Engineer: This site on a Streptomyces tetratricopeptide repeat protein mixes acidic, basic and nonpolar side chains across helices and a short loop. An antibody Fv has to fit that surface while making up for the water it strips from polar groups.

The target sequence is: MLSRHNLASALARQGEHAEAARLLQQALDDHARVLGVTHPHTLASRDSLGLALDAMGEHAEAVRLHRQTLDDRIRVLGSNHPATSTSRHILASALARMGEREEAVRLATTDPR

The starting Fv is: VH: QVQLQESGPGLVAPSQSLSITCTVSGFSLTSYRVNWVRQPPGKGLEWLGMIGSDGDTNYNSALKSRLSISKDNSKSQVFLKMNSLHTDDTARYYCARGFRGAMNYWGQGTTVTVSS VL: DIVLTQSPASLSASVGETVTITCRASGNLKDMVAWYQQKQGKSPQLLVYYADKLADGVPSRFSGSGSGTQYSLKINSLQPDDFGSYYCQHKSNTFTFGGGTKLEIK

Predicted structure:
């Protein structure tokens, strides 16, 4: 599970985003089955999958995954947790690339300090 | 709901050019890639090319010199142009939405006959 | 360029049987493989992506498997509605389709 995630990161750095996304989907499925849907490693795999999909130009798919992760982190960790803040910024960046700039700005300005 | 629909000329003479329009709804062309695929009568599927969310294009290497794919994001339209037609270009032409290295929504296709 | 060879080119099977269609490649596909069903006169429909992931709405009697240069689509408990043609597809920088397999129900 972790080694598959590390290989996917290396592939993404080489520009092999489609293969990275495939490996990250496998890691996500395995983490969800073994550790649970909202486990930190499962959520990290979903983050990485969304980033890989976004790099492939699958922006709507990436946004959907990042919304799910934000919702899960709010529920598990609370709105003010640093990991929840990271999820807001990731989602805001994906929305901006998709042209949803008003929502992206609202998310970026919601981050507590 | 996701839909794609091809509109083409039906009949075209050899040596002329083919222009087909794919009109999409239910998704944004800034969010998904669109592929062009053709199928000659009684034969298999042949990928022609694609246009990405950022407007990047890629083509079947055997056909690249005759193909051009473009789009208008605001009109939700993707365009296929093929030059120097032969009778072997007679086929049903499809547009299809990209999805994780595959194509998950297809238009009905439009038949183009290349004949004198 | 990678070449995909499907086998068999055609086959006949009875309702309730299990069939397997194979896609062999001239190079490593890295599990970037999809399978499509095309019924007579209709558009192709996605069955499997990433070699073994079912697309939404596809019955679980369809499954994909394989690695490297050989991939398979398995159809358990054939239904009358499963007849038609099946295509494998690989994606790299470009896309390539297999030649197709025509499945006829006895």
């Amino acid at each position: 599970m972790l080694s598959r995630h590390n290989l996917a990161s290396a592939l993404a750095r080489q520009g092999e985003h489609a293969e990275a996304a495939r490996l990250l989907q496998q890691a996500l499925d395995d983490h969800a089955r073994v550790l649970g849907v909202t486990h930190p490693h499962t959520l990290a795999s979903r983050d990485s999958l969304g980033l890989a999909l976004d790099a492939m130009g699958e922006h709507a798919e990436a946004v959907r995954l990042h919304r799910q992760t934000l919702d899960d982190r709010i529920r598990v960790l609370g709105s003010n947790h640093p990991a929840t803040s990271t999820s807001r910024h990731i989602l805001a960046s994906a929305l901006a690339r998709m042209g949803e700039r008003e929502e992206a700005v609202r998310l970026a300005t919601t981050d507590p300090r | 709901q996701v839909q794609l629909q091809e509109s083409g000329p039906g009949l075209v003479a050899p040596s002329q050019s083919l222009s087909i329009t794919c009109t999409v709804s239910g998704f944004s062309l800034t969010s998904y890639r669109v592929n062009w695929v053709r199928q000659p009568p009684g034969k298999g599927l042949e990928w022609l090319g694609m246009i990405g969310s950022d407007g990047d294009t890629n083509y079947n290497s055997a056909l690249k010199s005759r193909l051009s794919i473009s789009k208008d994001n605001s009109k939700s339209q993707v365009f296929l142009k093929m030059n120097s037609l032969h009778t072997d270009d007679t086929a049903r032409y499809y547009c299809a939405r990209g999805f994780r290295g595959a194509m998950n929504y297809w238009g009905q296709g439009t038949t183009v006959t290349v004949s004198s | 360029d990678i070449v995909l060879t499907q086998s068999p080119a055609s086959l006949s099977a009875s309702v309730g049987e299990t069939v397997t269609i194979t896609c062999r490649a001239s190079g490593n596909l890295k599990d970037m493989v999809a399978w499509y069903q095309q019924k007579q006169g209709k558009s192709p429909q996605l069955l499997v992506y990433y070699a073994d992931k079912l697309a939404d709405g596809v019955p679980s009697r369809f499954s994909g498997s394989g690695s490297g240069t050989q991939y398979s689509l398995k159809i358990n408990s054939l239904q009358p509605d499963d007849f038609g043609s099946y295509y494998c597809q690989h994606k790299s920088n470009t896309f390539t389709f297999g030649g197709g397999t025509k499945l006829e129900i006895k």

Analyst: Every structure and binding effect here is inferred by computation, not measured. Numbering runs sequentially along each chain. At the start, the heavy chain lies mainly over target Met56 to Glu61, around the loop, while the light chain forms salt bridges with target Glu19, Arg22 and Asp29. Each mutant is built on and compared with the template, the best design so far.

Engineer: Should I expect heavy Arg33→Gln with heavy Phe99→Tyr to boost binding?

Analyst: No, expect a decline. In the template, heavy Arg33 in CDR-H1 hydrogen bonds to the backbone of target Met56, and heavy Phe99 in CDR-H3 rests against target Glu61. The mutant removes a charge and adds a hydroxyl, but it cannot be placed reliably on the target, and neither substitution can be blamed alone.

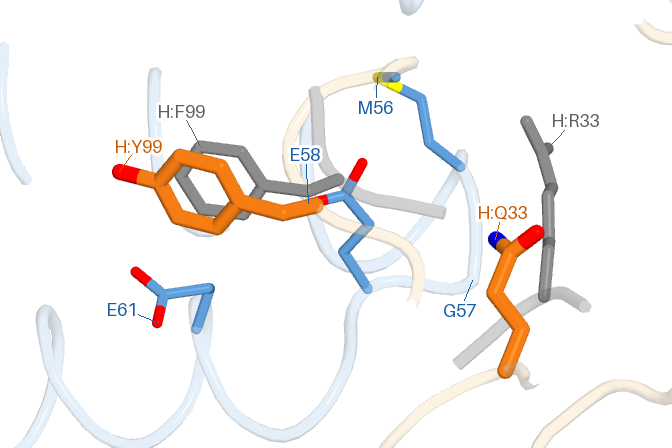
Heavy Arg33→Gln and Phe99→Tyr are shown with old side chains in gray, new ones in orange, and target Met56, Gly57, Glu58 and Glu61 in blue. Only one of the repeated predictions is pictured each time, with dashes for its possible hydrogen bonds; the text goes by what most predictions agree on, which may be fewer bonds.

Engineer: What's the binding outcome of heavy Ser31→Pro with heavy Gly98→Leu?

Analyst: A predicted reduction. Heavy Ser31 in CDR-H1 bonds backbone to backbone with target His59, while heavy Gly98 in CDR-H3 only grazes target Glu58. Proline restricts the backbone and leucine adds bulk, so either might disturb the fit, though the mutant's position is too uncertain to tell.

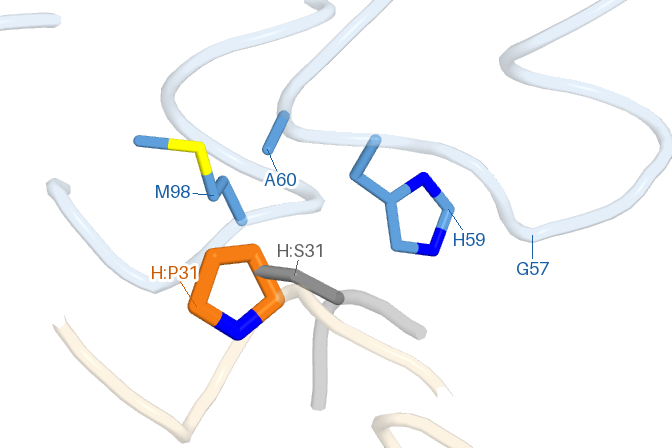
Heavy Ser31→Pro is shown with target Gly57, His59, Ala60 and Met98.

Engineer: Is heavy Tyr32→Pro harmful or helpful?

Analyst: Harmful, the prediction suggests. This CDR-H1 tyrosine lies against target Ala60 and Glu61. No dependable complex emerges with proline, which removes the ring and may also distort the loop.

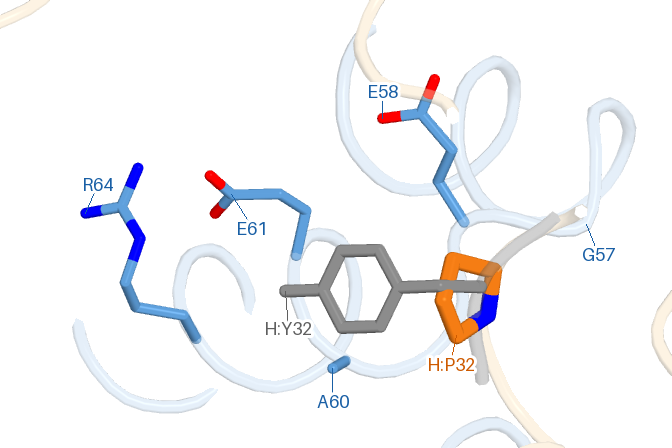
Heavy Tyr32→Pro is shown with target Ala60, Glu61 and their neighbours.

Engineer: Does heavy Ser31→Gly compromise binding relative to the template?

Analyst: No, it's a predicted improvement, and this mutant becomes the template. Glycine keeps the backbone bond with target His59 and adds another with the backbone of target Ala60. Heavy Asp54 also gains a hydrogen bond to target His59, though heavy Tyr32 stops packing against target Glu61. Dropping the side chain plausibly lets the backbones settle closer together.

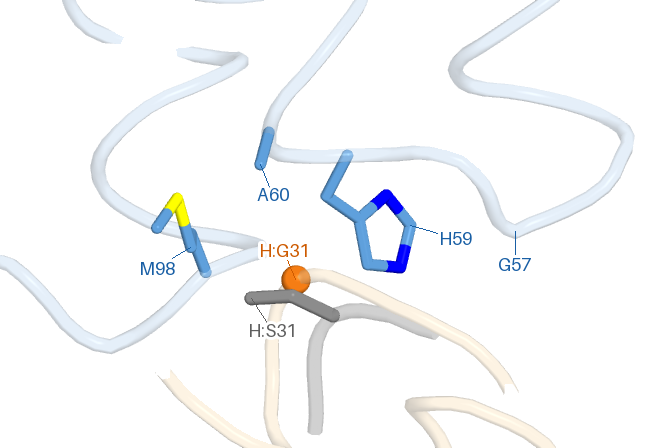
Heavy Ser31→Gly is shown with target Gly57, His59, Ala60 and Met98.

Engineer: True or false: the light Lys30→Asn mutant is predicted to bind less tightly than the template.

Analyst: True, it is expected to bind less tightly. Either residue at this CDR-L1 position touches target Glu19 and makes a backbone hydrogen bond to target Arg22, and heavy Tyr32 even gains a hydrogen bond to target Glu61. The contacts don't explain the decline, although losing a positive charge near a glutamate may matter.

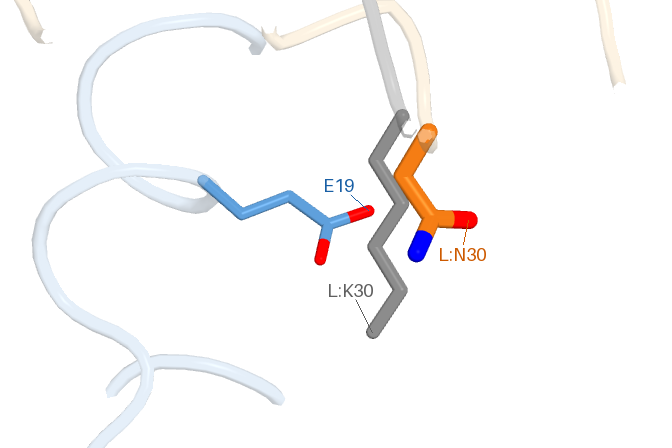
Light Lys30→Asn is shown with target Glu19.

Engineer: How does heavy Arg33→Lys with heavy Ser53→Asn fare against the template?

Analyst: It is predicted to fare worse. Heavy Arg33 bonds to the backbone of target Met56 and forms a salt bridge with target Glu58, whereas lysine only brushes target Met56 and Gly57. In CDR-H2, heavy Asn53 trades serine's bond to the target Gly57 backbone for bonding and packing with target His59. Heavy Gly31 and Asp54 lose their bonds to that histidine, so the new contact may displace existing ones, but the substitutions' effects can't be separated.

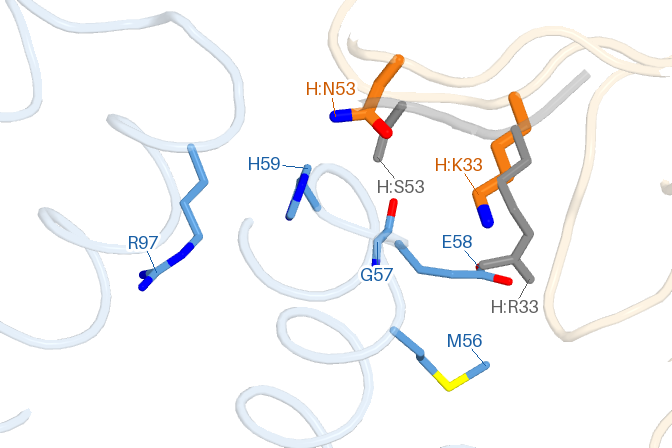
Heavy Arg33→Lys and Ser53→Asn are shown with target Met56, Gly57, Glu58, His59 and Arg97.

Engineer: Should I expect light Asp31→Glu with light Lys53→Arg to boost binding?

Analyst: Yes, a boost is predicted, and both enter the template. Light Glu31 in CDR-L1 preserves the packing and salt bridge with target Arg22. Light Arg53 in CDR-L2 keeps the salt bridge with target Asp29, exchanging a hydrogen bond to target Gln26 for packing against target Gln25. Longer side chains of the same charge may reach their partners more comfortably, though the credit belongs to the pair.

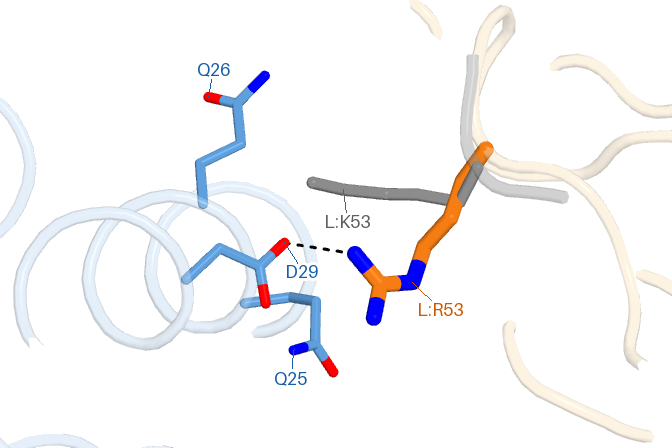
Light Lys53→Arg is shown with target Gln25, Gln26 and Asp29.

Engineer: What's the binding outcome of heavy Gly31→Thr?

Analyst: A large predicted reduction. Glycine pairs with the backbone of target His59 and Ala60, while the mutant has no trustworthy placement. A branched side chain probably obstructs that close approach, consistent with glycine outdoing serine.

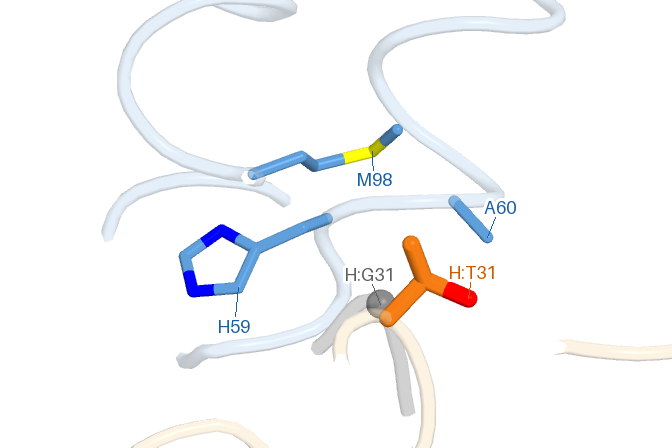
Heavy Gly31→Thr is shown with target His59, Ala60 and Met98.

Engineer: Is heavy Phe99→Asn with light Tyr50→Phe harmful or helpful?

Analyst: Very harmful, by prediction. Heavy Asn99 still touches target Glu61, and light Phe50 in CDR-L2 retains target Arg22 and Gln25 while adding Ala21. Elsewhere, heavy Tyr32 gains packing with target Glu61, and light Lys30 a salt bridge with target Glu16. However, heavy Asp54 loses its bond to target His59, light Met32 leaves target Arg22, and light Glu31 nears the like-charged target Glu19. That suggests an unfavorable shift across the interface, which either substitution might cause.

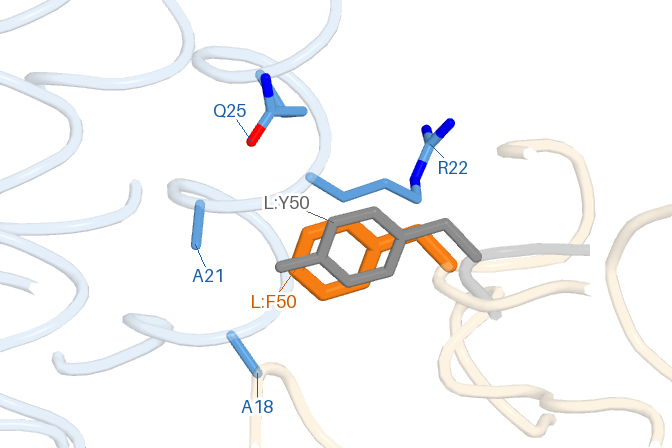
Light Tyr50→Phe is shown with target Ala18, Ala21, Arg22 and Gln25.

Engineer: Does heavy Asp54→Glu compromise binding?

Analyst: No, its computed binding roughly matches that of the template, which stays unchanged. The longer CDR-H2 acid keeps the hydrogen bond to target His59 and also leans against it, with no clear benefit.

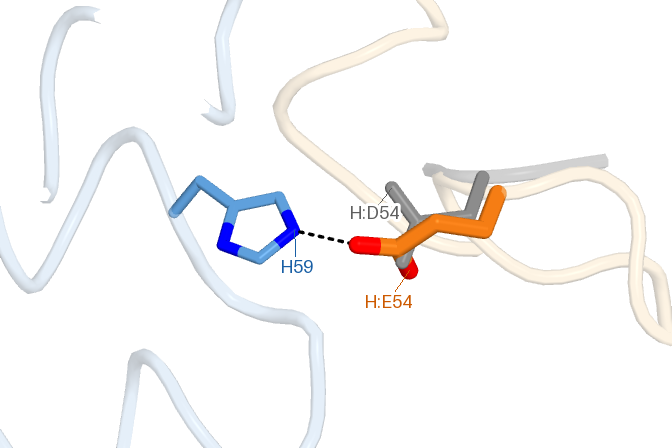
Heavy Asp54→Glu is shown with target His59.

Engineer: True or false: the heavy Arg100→Tyr mutant is predicted to bind less tightly than the template.

Analyst: True, and the predicted loss is large. This CDR-H3 arginine hydrogen bonds to target Gln25, lies against target Leu53, makes a backbone bond to target Glu58 and forms a salt bridge with target Glu61. Tyrosine offers only packing, against target Leu53 and Glu61. The lost polar contacts apparently outweigh both the relief of repulsion from target Arg64 and new contacts of heavy Tyr32 with target Glu61 and light Lys30 with target Arg22.

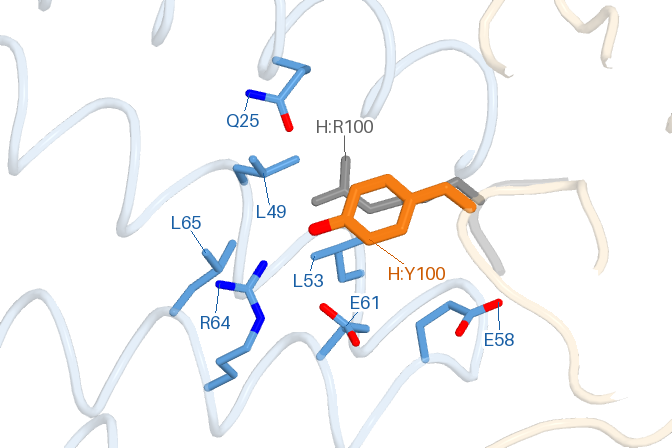
Heavy Arg100→Tyr is shown with target residues including Gln25, Leu53, Glu58, Glu61 and Arg64.

Engineer: Briefly, how does heavy Gly31→Asp with heavy Asp54→Leu fare?

Analyst: It is predicted to fare far worse. Both original residues hydrogen bond to target His59, and the glycine also to target Ala60. The mutant's own contacts are uncertain. Aspartate may crowd the backbone pairing, and leucine's side chain cannot hydrogen bond, so both could contribute.

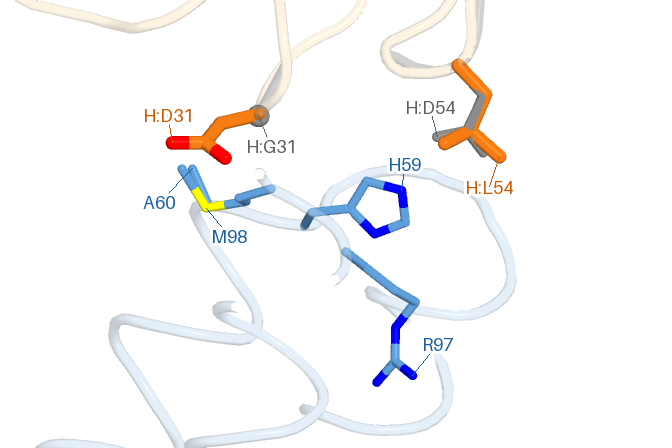
Heavy Gly31→Asp and Asp54→Leu are laid onto the template's pose, with target His59, Ala60, Arg97 and Met98.

Engineer: Should I expect light Lys30→Asn to boost binding on the current template?

Analyst: No, expect a decline. Here the lysine forms a salt bridge with target Glu19. Asparagine loses it, while keeping the packing and adding a backbone bond to target Arg22. Both results suggest that positive charge helps here, even when no direct bridge is modelled.

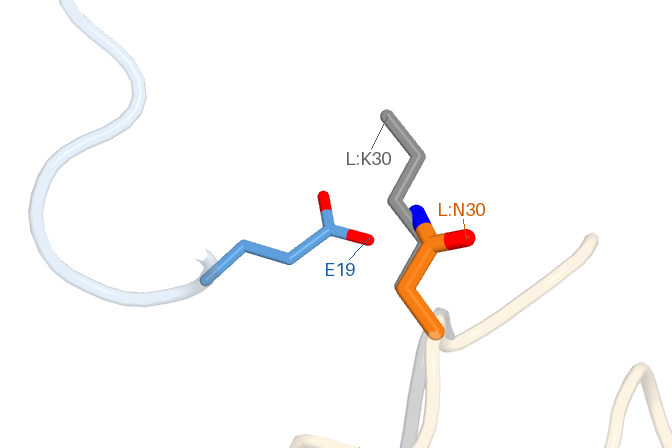
Light Lys30→Asn is shown beside target Glu19.

Engineer: What's the binding outcome of heavy Ser28→Asn?

Analyst: No meaningful shift is predicted, so serine stays. It skims target Met98 from CDR-H1, whereas asparagine hydrogen bonds to target Glu100. A bond at the rim may merely replace one with water.

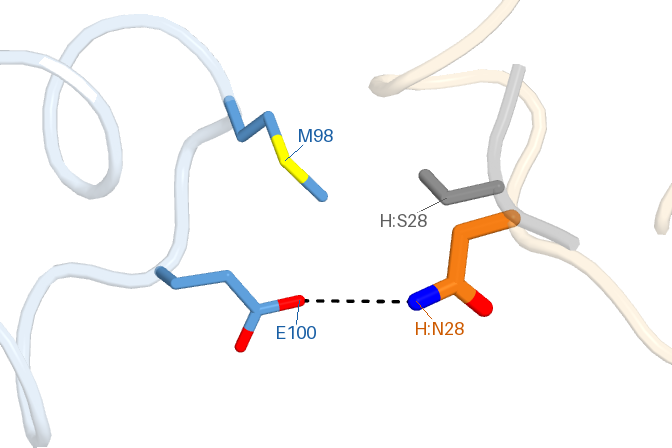
Heavy Ser28→Asn is shown with target Met98 and Glu100.

Engineer: Is heavy Arg33→Asn harmful or helpful?

Analyst: Helpful, the prediction suggests, and it joins the template. Asparagine keeps the bond to the target Met56 backbone and nestles against target Gly57. Heavy Ser53 gains packing with that glycine and a hydrogen bond to target His59, while light Lys91 in CDR-L3 now touches target Ala18. A short polar side chain may seat the target loop more snugly. The longer glutamine and lysine fit that idea, though each comes with a second substitution.

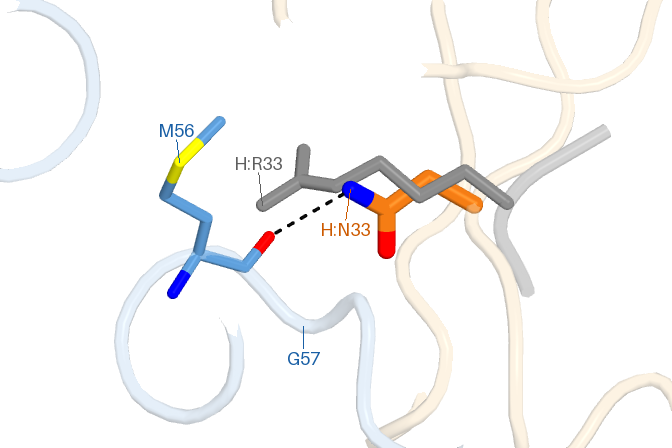
Heavy Arg33→Asn is shown with target Met56 and Gly57.

Engineer: Does heavy Asp56→Asn compromise binding?

Analyst: No, it is predicted to match the template, more or less, and isn't carried forward. Neither residue at this CDR-H2 position makes lasting contact with the target, which probably explains why the charge matters little.

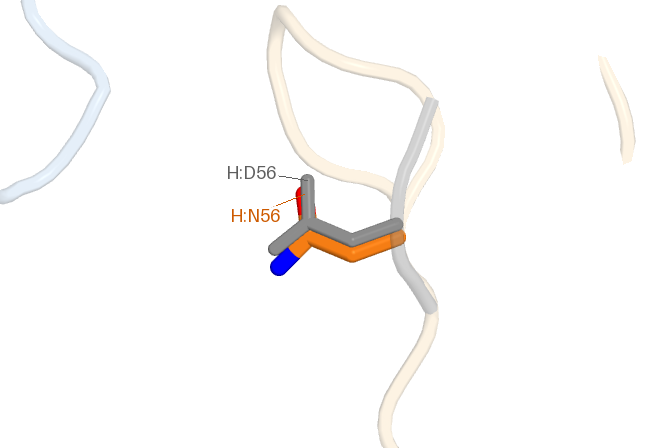
Heavy Asp56→Asn is shown with no target residue close enough to draw.

Engineer: True or false: heavy Arg100→Pro with light Tyr50→Leu is predicted to bind less tightly than the template.

Analyst: True, it is expected to bind far less tightly. In the template, heavy Arg100 engages target Gln25, Leu53 and Glu58, and light Tyr50 lies against target Arg22. The mutant finds no convincing position. Losing arginine's hydrogen bonds, stiffening CDR-H3 or removing the aromatic ring could each contribute.

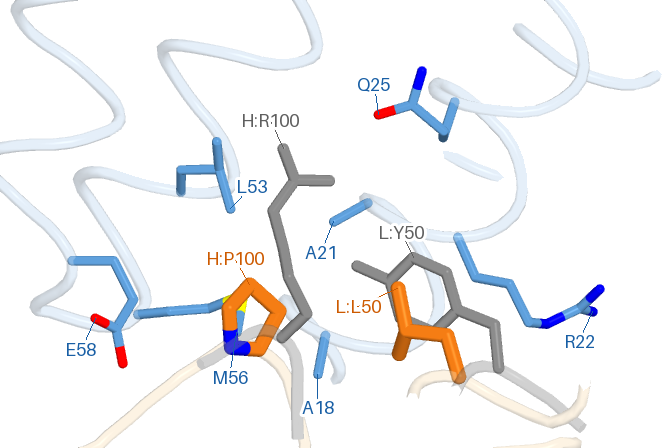
Heavy Arg100→Pro and light Tyr50→Leu are shown with target residues including Arg22, Gln25, Leu53 and Glu58.

Engineer: Which design comes out best overall?

Analyst: The one carrying heavy Ser31→Gly and Arg33→Asn with light Asp31→Glu and Lys53→Arg. It is predicted to bind far better than the starting Fv, and its interface is modelled with confidence.

Its sequence is: VH: QVQLQESGPGLVAPSQSLSITCTVSGFSLTGYNVNWVRQPPGKGLEWLGMIGSDGDTNYNSALKSRLSISKDNSKSQVFLKMNSLHTDDTARYYCARGFRGAMNYWGQGTTVTVSS VL: DIVLTQSPASLSASVGETVTITCRASGNLKEMVAWYQQKQGKSPQLLVYYADRLADGVPSRFSGSGSGTQYSLKINSLQPDDFGSYYCQHKSNTFTFGGGTKLEIK

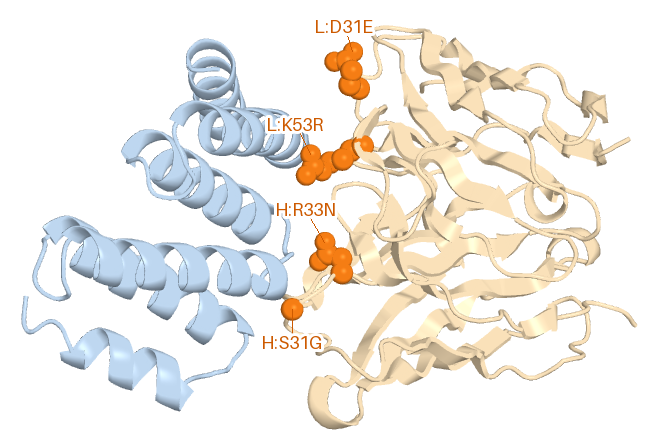
The whole final complex is shown with the target in pale blue, the binder in pale orange, and side chains that differ from the start as orange spheres.

Engineer: What does this target want from a binder?

Analyst: Along target Met56 to Ala60, the predictions favor a close fit with hydrogen bonds. Heavy Gly31 supplies backbone pairing, short polar heavy Asn33 and Ser53 hug the loop, and either acid serves at heavy position 54 beside target His59. At heavy position 100 they favor arginine, which combines packing against target Leu53 with hydrogen bonding to target Gln25.

On the light chain, they favor complementary charges: Lys30 near target Glu19, Glu31 against target Arg22, and Arg53 against target Asp29, the last two supported only as a pair. Light Met32 and Tyr50 add packing around target Arg22.

They disfavor larger residues at heavy position 31, proline at heavy position 32, tyrosine at heavy position 100 and asparagine at light position 30. An added contact alone is a poor guide, since several mutants gain one without any predicted benefit.